Editing a nanobody against an Aeropyrum ABM domain-containing protein

The target is an ABM domain-containing protein from Aeropyrum.

Target sequence: MAFAIANYIRAETPEAFDKVIEAFTGRAGLVERMEGFRSLQVLANRDRLEVVVITVWESREHFERWVESREFEEAHKRARRRRLEGTTSEGVEYEVLDFTCRG

Starting nanobody: QVQLQESGGGLVQAGGSLRLSCAASEHTDGIQLAGWFRQAPGKEREFVAAIDLYSGSTYYADSVKGRFTISRDNAKRTQYLQMSSLKPEDTAVYYCAAAKINYREYRESQFRYWGQGTQVTVSS

Co-folded model of the target and the binder:
């Protein structure tokens, strides 16, 4: 069953929002190389001061292998060092529905 | 593999204070939440406090808000729980915990890494 997780990051100020955006600049693209990875979207809404990071995987187990990987730890080292004060985040898991459109 | 070890538990009089520590055995750059749970005899393990290691934001159960403070020393890979105005109801085994994803639910199942626990006993 395909699996998705969205990480909703909300900033209290425009300055904190800009720091969240900067944290994605120059990232190494490590998640894209993981087995079972399907897609990454990073969505930004400046009026809401919100960034949403969505990854989709072939299965929840593939996502869990990513979370336990050295690649995950390396990818998050930069975000850790920036000290993203004035933000909150919330991860939400989703089942990806498979449906067929009628022609 | 993240390994967690608590210390600082013990016996304390009601109204007293105690500071718990939890050290991680290795680098924890992928850990987003550091937290504390507790389990009193015959009860389910319950959330006490958490700190988001990326933002520094802190979260507390209502029963301890204003009396307990969670903090983190990233250089030492150690989280602390400063407990003040202790009550007999705070008697429990305290567990440190860690998670790589902040689901904001703070349920036991959301934390993947656990210490072995340290006993805190508050006498009247």
């Amino acid at each position: 069953m395909a699996f998705a997780i969205a990480n909703y990051i909300r900033a209290e100020t425009p300055e904190a929002f800009d720091k969240v955006i900067e944290a994605f600049t120059g990232r190494a693209g490590l998640v894209e190389r993981m087995e079972g990875f399907r897609s990454l979207q990073v969505l930004a809404n400046r009026d809401r001061l919100e960034v949403v990071v969505i990854t989709v995987w072939e299965s929840r187990e593939h996502f869990e292998r990513w979370v336990e990987s050295r690649e995950f730890e390396e990818a998050h080292k930069r975000a850790r060092r920036r000290r993203l004060e004035g933000t909150t985040s919330e991860g939400v898991e989703y089942e990806v529905l498979d449906f067929t459109c009628r022609g | 593999q993240v390994q967690l070890q608590e210390s600082g538990g013990g016996l304390v009089q009601a109204g007293g204070s105690l500071r718990l520590s939890c050290a991680a055995s290795e680098h924890t750059d992928g850990i987003q939440l550091a937290g504390w749970f507790r389990q009193a005899p015959g009860k389910e393990r319950e959330f006490v406090a958490a700190i988001d290691l990326y933002s520094g934001s802190t979260y507390y159960a209502d029963s301890v808000k204003g009396r307990f403070t969670i903090s983190r020393d990233n250089a030492k890979r150690t989280q602390y729980l400063q407990m003040s105005s202790l009550k007999p109801e705070d008697t429990a085994v305290y567990y440190c915990a860690a998670a790589k994803i902040n689901y904001r639910e703070y349920r036991e199942s959301q934390f993947r890494y656990w210490g072995q626990g340290t006993q805190v006993t508050v006498s009247s």

Every structure and effect described here is computed, and none has been measured.

The starting nanobody, numbered sequentially along its chain, is the first reference. Its CDR2 residue S55 grazes the target's L84, E85 and T87. What does S55E do?

Result: Predicted binding is far weaker, and the model cannot place the binder reliably. A longer, negative side chain may crowd this spot or repel the target's E85. The reference stays.

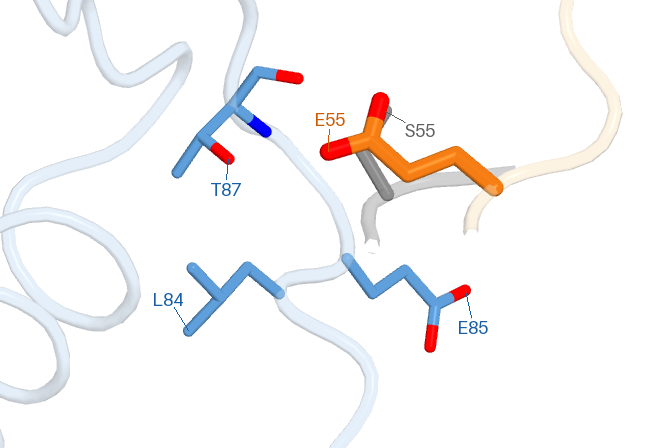
S55E near target L84, E85 and T87, with the old side chain gray, the new one orange and target residues blue. Here and below, any dashes link polar atoms that lie close in one sampled model; the text counts only contacts that most of the models share.

In CDR3, N102 makes a backbone-to-backbone hydrogen bond with the target's strand residue G91. How does N102T fare?

Result: It comes out behind in the prediction. The backbone bond survives, and binder D29 gains a salt bridge to target R80, while binder L53 stops packing there. These shifts do not clearly explain the decline.

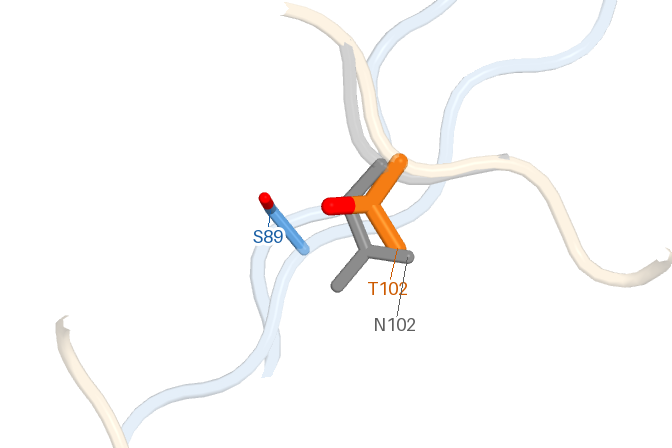
N102T beside target S89.

Y113, also in CDR3, hydrogen-bonds to E68 on a target helix. What follows from Y113R?

Result: Predicted affinity is essentially unchanged, so Y113 stays. Arginine forms a salt bridge with E68, and one polar contact seems to be worth about as much as the other.

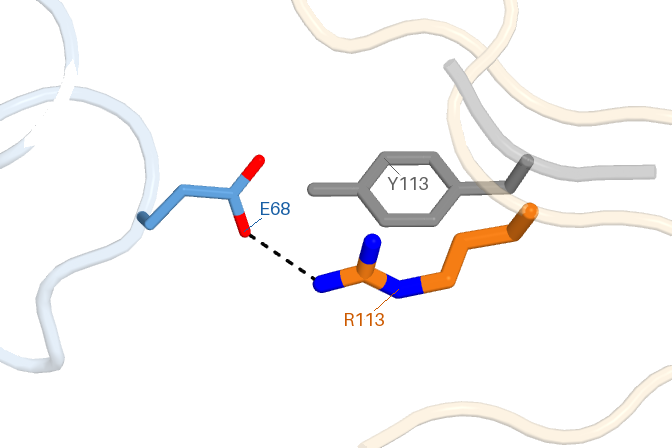
Y113R beside target E68.

CDR3's K100 packs against target V67 and F72, hydrogen-bonds to the V67 backbone and forms a salt bridge with E68. Its neighbor I101 rests on target F63. What happens with K100N and I101T together?

Result: The pair is predicted to be severely damaging, and no dependable pose emerges. Both replacements offer less nonpolar surface, which probably suits this hydrophobic patch poorly, though their effects cannot be separated.

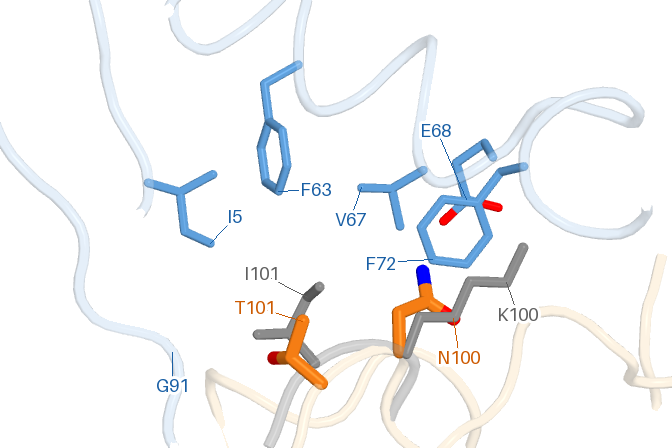
K100N and I101T overlaid on the reference pose, with target I5, F63, V67, E68, F72 and G91.

Y103 in CDR3 lies against target I5, G91 and E93 and hydrogen-bonds to E93. What is the effect of Y103F, which removes its hydroxyl?

Result: Predicted affinity is lower. The ring keeps its packing partners and adds F63, but the hydrogen bond is gone. Binder D29 also loses contact with target K77, and binder I31 and L53 with R80. The hydroxyl may help position the ring.

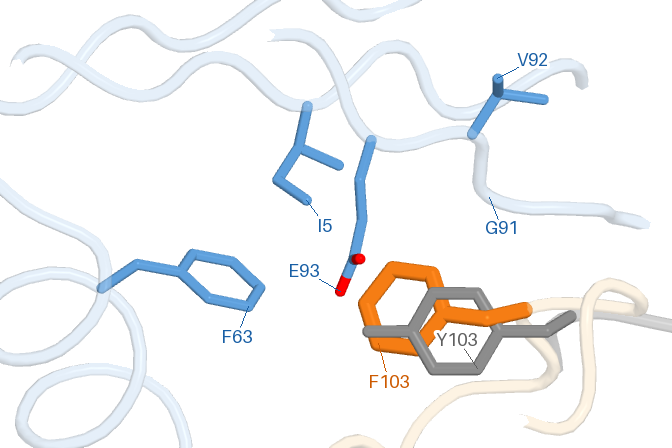
Y103F among target I5, F63, G91, V92 and E93.

T28 in CDR1 has a backbone hydrogen bond to target R80, while K100 engages V67, E68 and F72. How does a design with T28N and K100H compare?

Result: It comes out ahead in the prediction and becomes the reference. N28 packs against target E73. H100 still packs on V67 and F72, without lysine's hydrogen bond or salt bridge, and binder R112 loses its salt bridge to E64. A ring may suit the hydrophobic patch well enough to offset this, but neither edit can be credited alone.

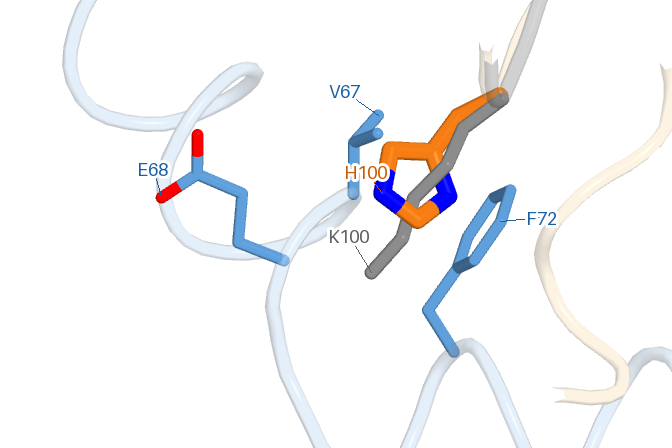
K100H beside target V67, E68 and F72.

N28 now touches target E73, and nearby G30 only brushes F72, E73 and H76. What do N28S and G30S do together?

Result: The predicted effect is negative. Both serines hydrogen-bond to E73, and S30 packs against it and F72. However, binder L53, S57 and R104 lose contacts with target R80, T87 and S89, respectively. The new bonds may come at the cost of the fit elsewhere.

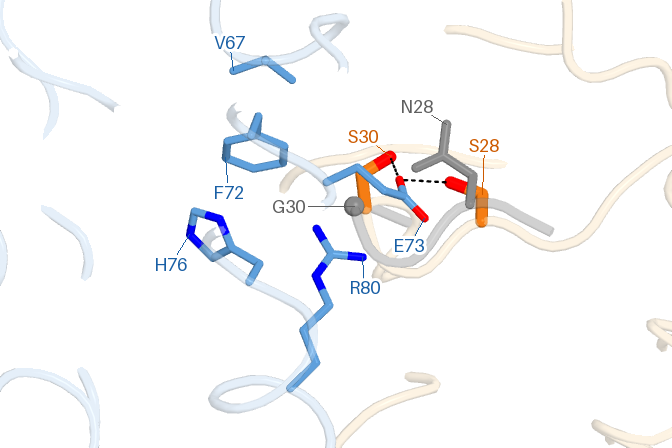
N28S and G30S with target V67, F72, E73, H76 and R80.

A34 in CDR1 has no lasting contact with the target. What does A34V do?

Result: It is predicted to be tolerated, with no real gain, and is not kept. Valine makes no steady contact either, so the extra bulk appears to matter little.

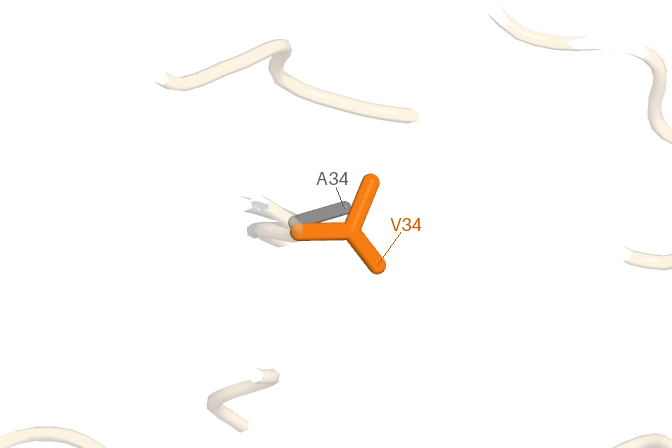
A34V, with no target residue close enough to draw.

Binder Y103 still packs against target I5, G91 and E93, with its hydrogen bond to E93. How does Y103T compare?

Result: Predicted binding is weaker. Threonine reaches only G91. Binder I101 and R112 pick up packing on target V67 and E68, but CDR2 loses contacts with R80, L84 and T87. Taken with Y103F, this suggests that both the reach of tyrosine's ring and its hydroxyl are useful.

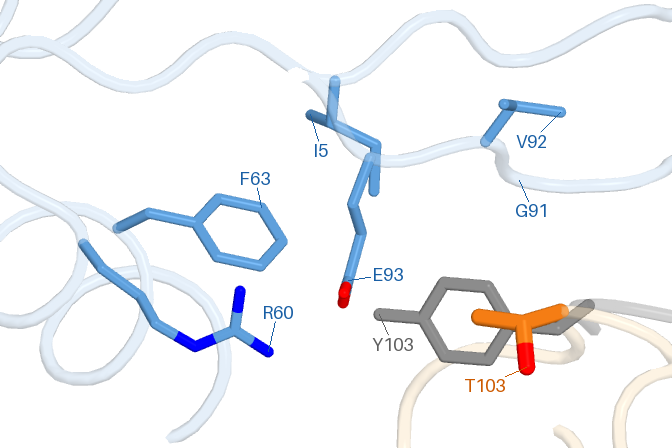
Y103T with target I5, R60, F63, G91, V92 and E93.

The reference's H100 sits against target V67 and F72. What happens with H100T?

Result: The design falls behind in the prediction. Threonine keeps F72 but loses V67, while binder I101 gains target I5 and R112 regains its salt bridge to E64. The smaller side chain probably covers too little of the patch.

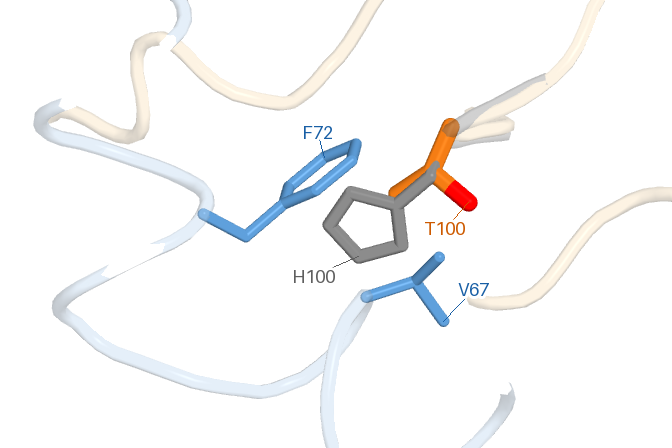
H100T beside target V67 and F72.

D29 in CDR1 packs against the target's positive K77 and R80, but also lies near the negative E73. What does the charge reversal D29K do?

Result: Predicted affinity is much lower. K29 merely skims V67 and E73. Binder I101 gains target I5, but N28 leaves E73, and Y54 and S57 lose their hydrogen bonds to L84 and T87. Complementing K77 and R80 appears to matter more than avoiding repulsion from E73.

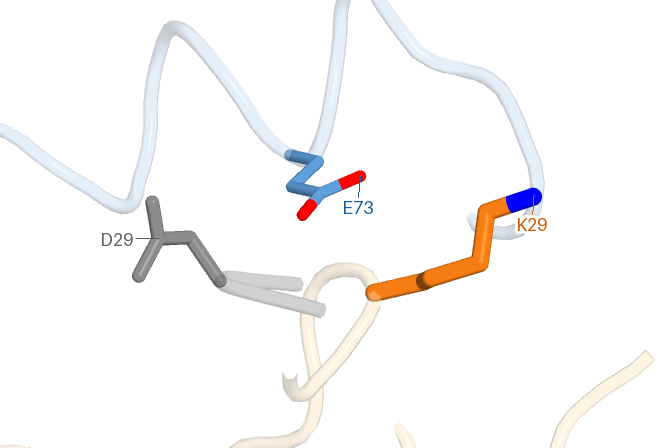
D29K near target E73, with the earlier binder overlaid on the new pose.

E108 in CDR3 makes no consistent target contact. How does E108D fare?

Result: Predicted binding is about the same, and E108 stays. Aspartate keeps the charge and likewise has no steady partner, which fits a neutral outcome.

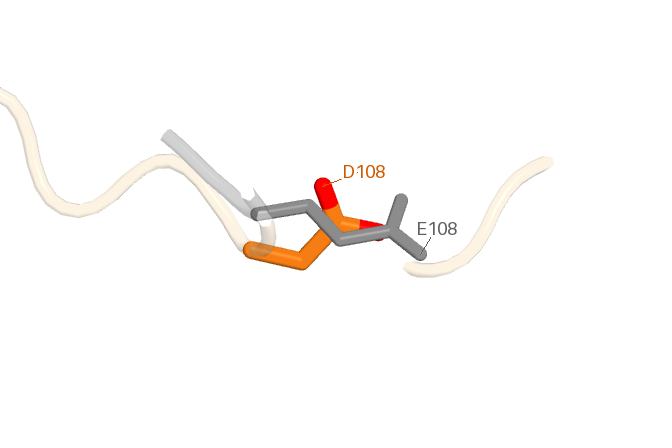
E108D, with no target residue close enough to draw.

Binder N102 still pairs its backbone with target G91. What is the effect of N102L?

Result: The edit is predicted to be damaging. The backbone bond persists, but binder S57 loses its bond to target T87, and R104 its packing on S89. Since threonine also keeps the backbone bond and falls behind, asparagine's side-chain amide or shape probably contributes something of its own.

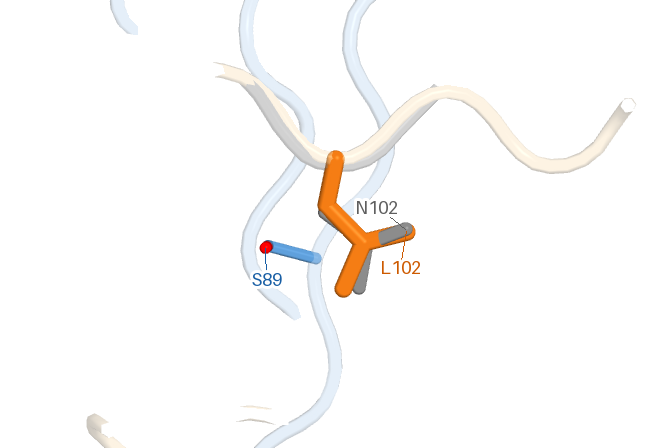
N102L beside target S89.

Binder G30 lightly touches target F72, E73 and H76, and I101 packs on F63. What comes of G30S with I101V?

Result: The predicted effect is strongly negative. S30 packs on F72 and bonds to the V67 backbone, and V101 touches I5 and F63. Binder H100 exchanges F72 for E68, and N28 loses E73. Serine may be displacing histidine from F72, but the shorter valine could also be responsible.

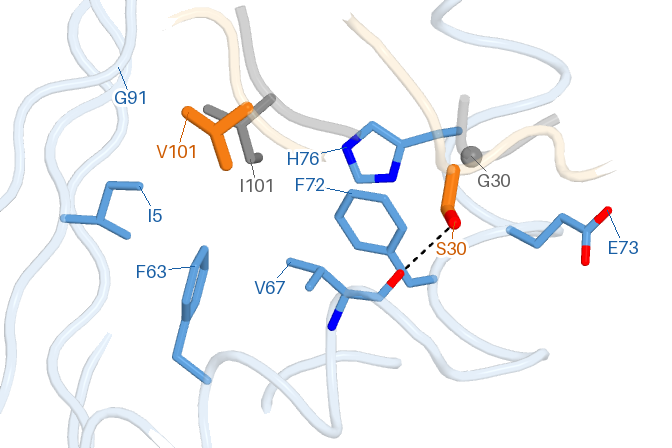
G30S and I101V with target I5, F63, V67, F72, E73, H76 and G91.

Binder G30 has no side chain and barely meets target F72, E73 and H76. What does G30K do on its own?

Result: Predicted binding is far weaker. Lysine packs against F72 and E73 and bonds to the E68 backbone, but the pose shifts. Binder N28, L53 and Y54 lose contacts. N102 gains a bond to the target's S89 backbone, and R104 pairs with E90 while approaching the like-charged R10. There seems to be no room for a long side chain in the original pose.

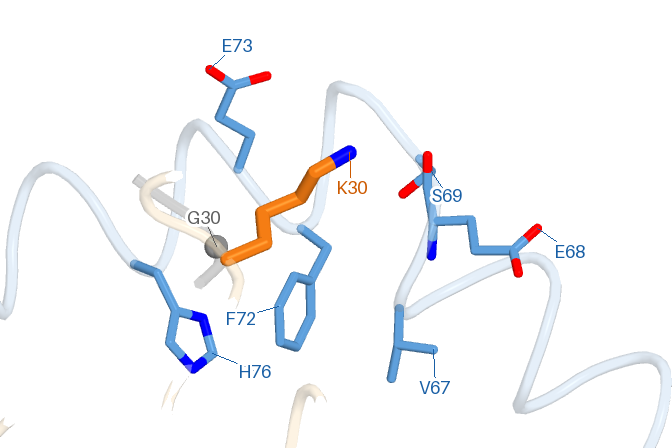
G30K with target V67, E68, S69, F72, E73 and H76.

Y106 in CDR3 has no stable contact with the target. What follows from Y106R?

Result: Predicted affinity is higher, and this design becomes the reference. R106 has no stable contact either. Elsewhere, binder D29 gains a backbone bond to target E73, H100 packs on E68 and I101 on I5, while CDR2 loses contacts with R80, L84 and T87. The cause is unclear, but could be a change in loop shape or longer-range attraction to the site's glutamates.

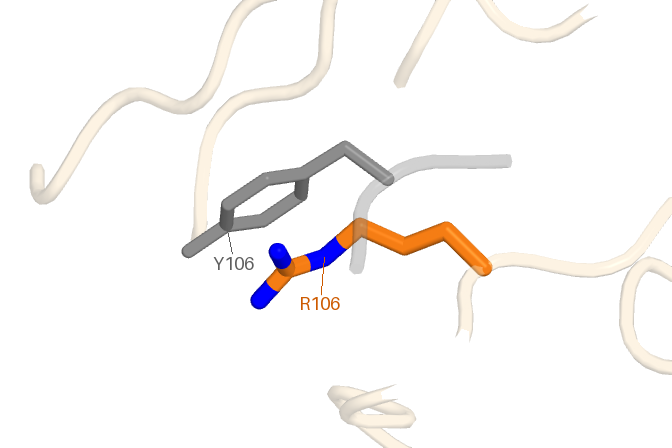
Y106R, with no target residue close enough to draw.

Binder I101 now packs on target I5 and F63, and G30 grazes F72 and E73. How does G30S with I101F compare?

Result: Predicted affinity drops. F101 spreads across I5, N7, F63, V67 and F72, and S30 packs on F72, E73 and H76. Binder H100 loses its packing on E68 and a hydrogen bond to the V67 backbone. The added bulk may crowd the histidine, though either edit could be the cause.

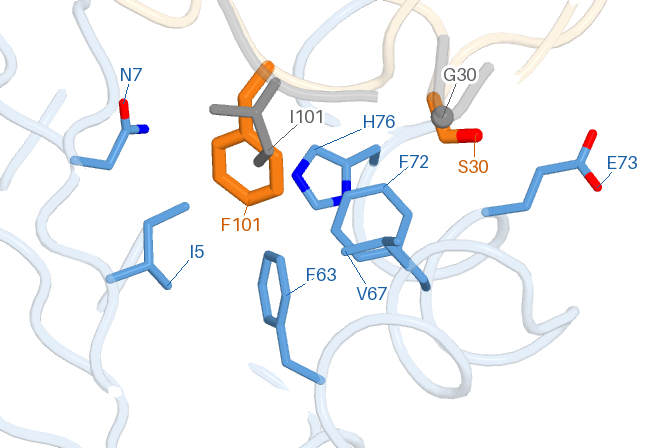
G30S and I101F with target I5, N7, F63, V67, F72, E73 and H76.

R104 in CDR3 packs on target E90 and V92, forms a salt bridge with E90 and pairs its backbone with G91. Binder G30 just touches F72 and E73. What do G30P and R104N do together?

Result: The design comes out far behind in the prediction, with no trustworthy pose. Proline could distort CDR1, and asparagine cannot form the salt bridge. Either or both may be responsible.

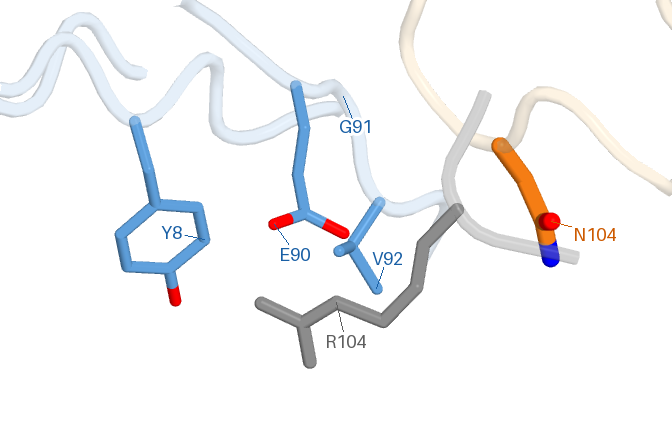
R104N overlaid on the reference pose, with target Y8, E90, G91 and V92.

The best design overall carries T28N, K100H and Y106R. Its predicted binding is far stronger than the starting nanobody's, and its interface is modelled with confidence.

Final nanobody: QVQLQESGGGLVQAGGSLRLSCAASEHNDGIQLAGWFRQAPGKEREFVAAIDLYSGSTYYADSVKGRFTISRDNAKRTQYLQMSSLKPEDTAVYYCAAAHINYRERRESQFRYWGQGTQVTVSS

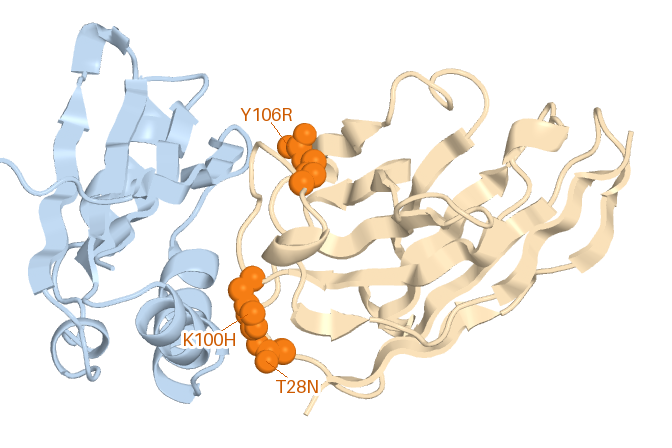
The final complex, with the target pale blue, the binder pale orange and side chains that differ from the start as orange spheres.

The predictions favor a CDR3 that bridges the target's helical and strand surfaces. Histidine at binder position 100 covers V67, E68 and F72, and isoleucine at 101 packs on I5 and F63. N102 and R104 pair their backbones with target G91, while tyrosine at 103 lies against E93. Arginines at 104 and 112 meet the target's E90, E64 and E68. Arginine is also favored over tyrosine at 106, without a steady contact.

In the other loops, the predictions favor aspartate at binder position 29, facing target K77 and R80, and glycine at 30. N28 rests on target E73, Q32 bonds to S89, and Y54 packs on H76 and R80. The edits tried at 34, 108 and 113 make little difference.

The predictions argue against lysine at 29 or 30, glutamate at 55, threonine at 100, 102 or 103, leucine at 102 and phenylalanine at 103. Every design that replaces G30 or I101 falls behind, although only G30K isolates the effect. Extra local contacts tend not to pay off in these models when neighboring residues lose theirs.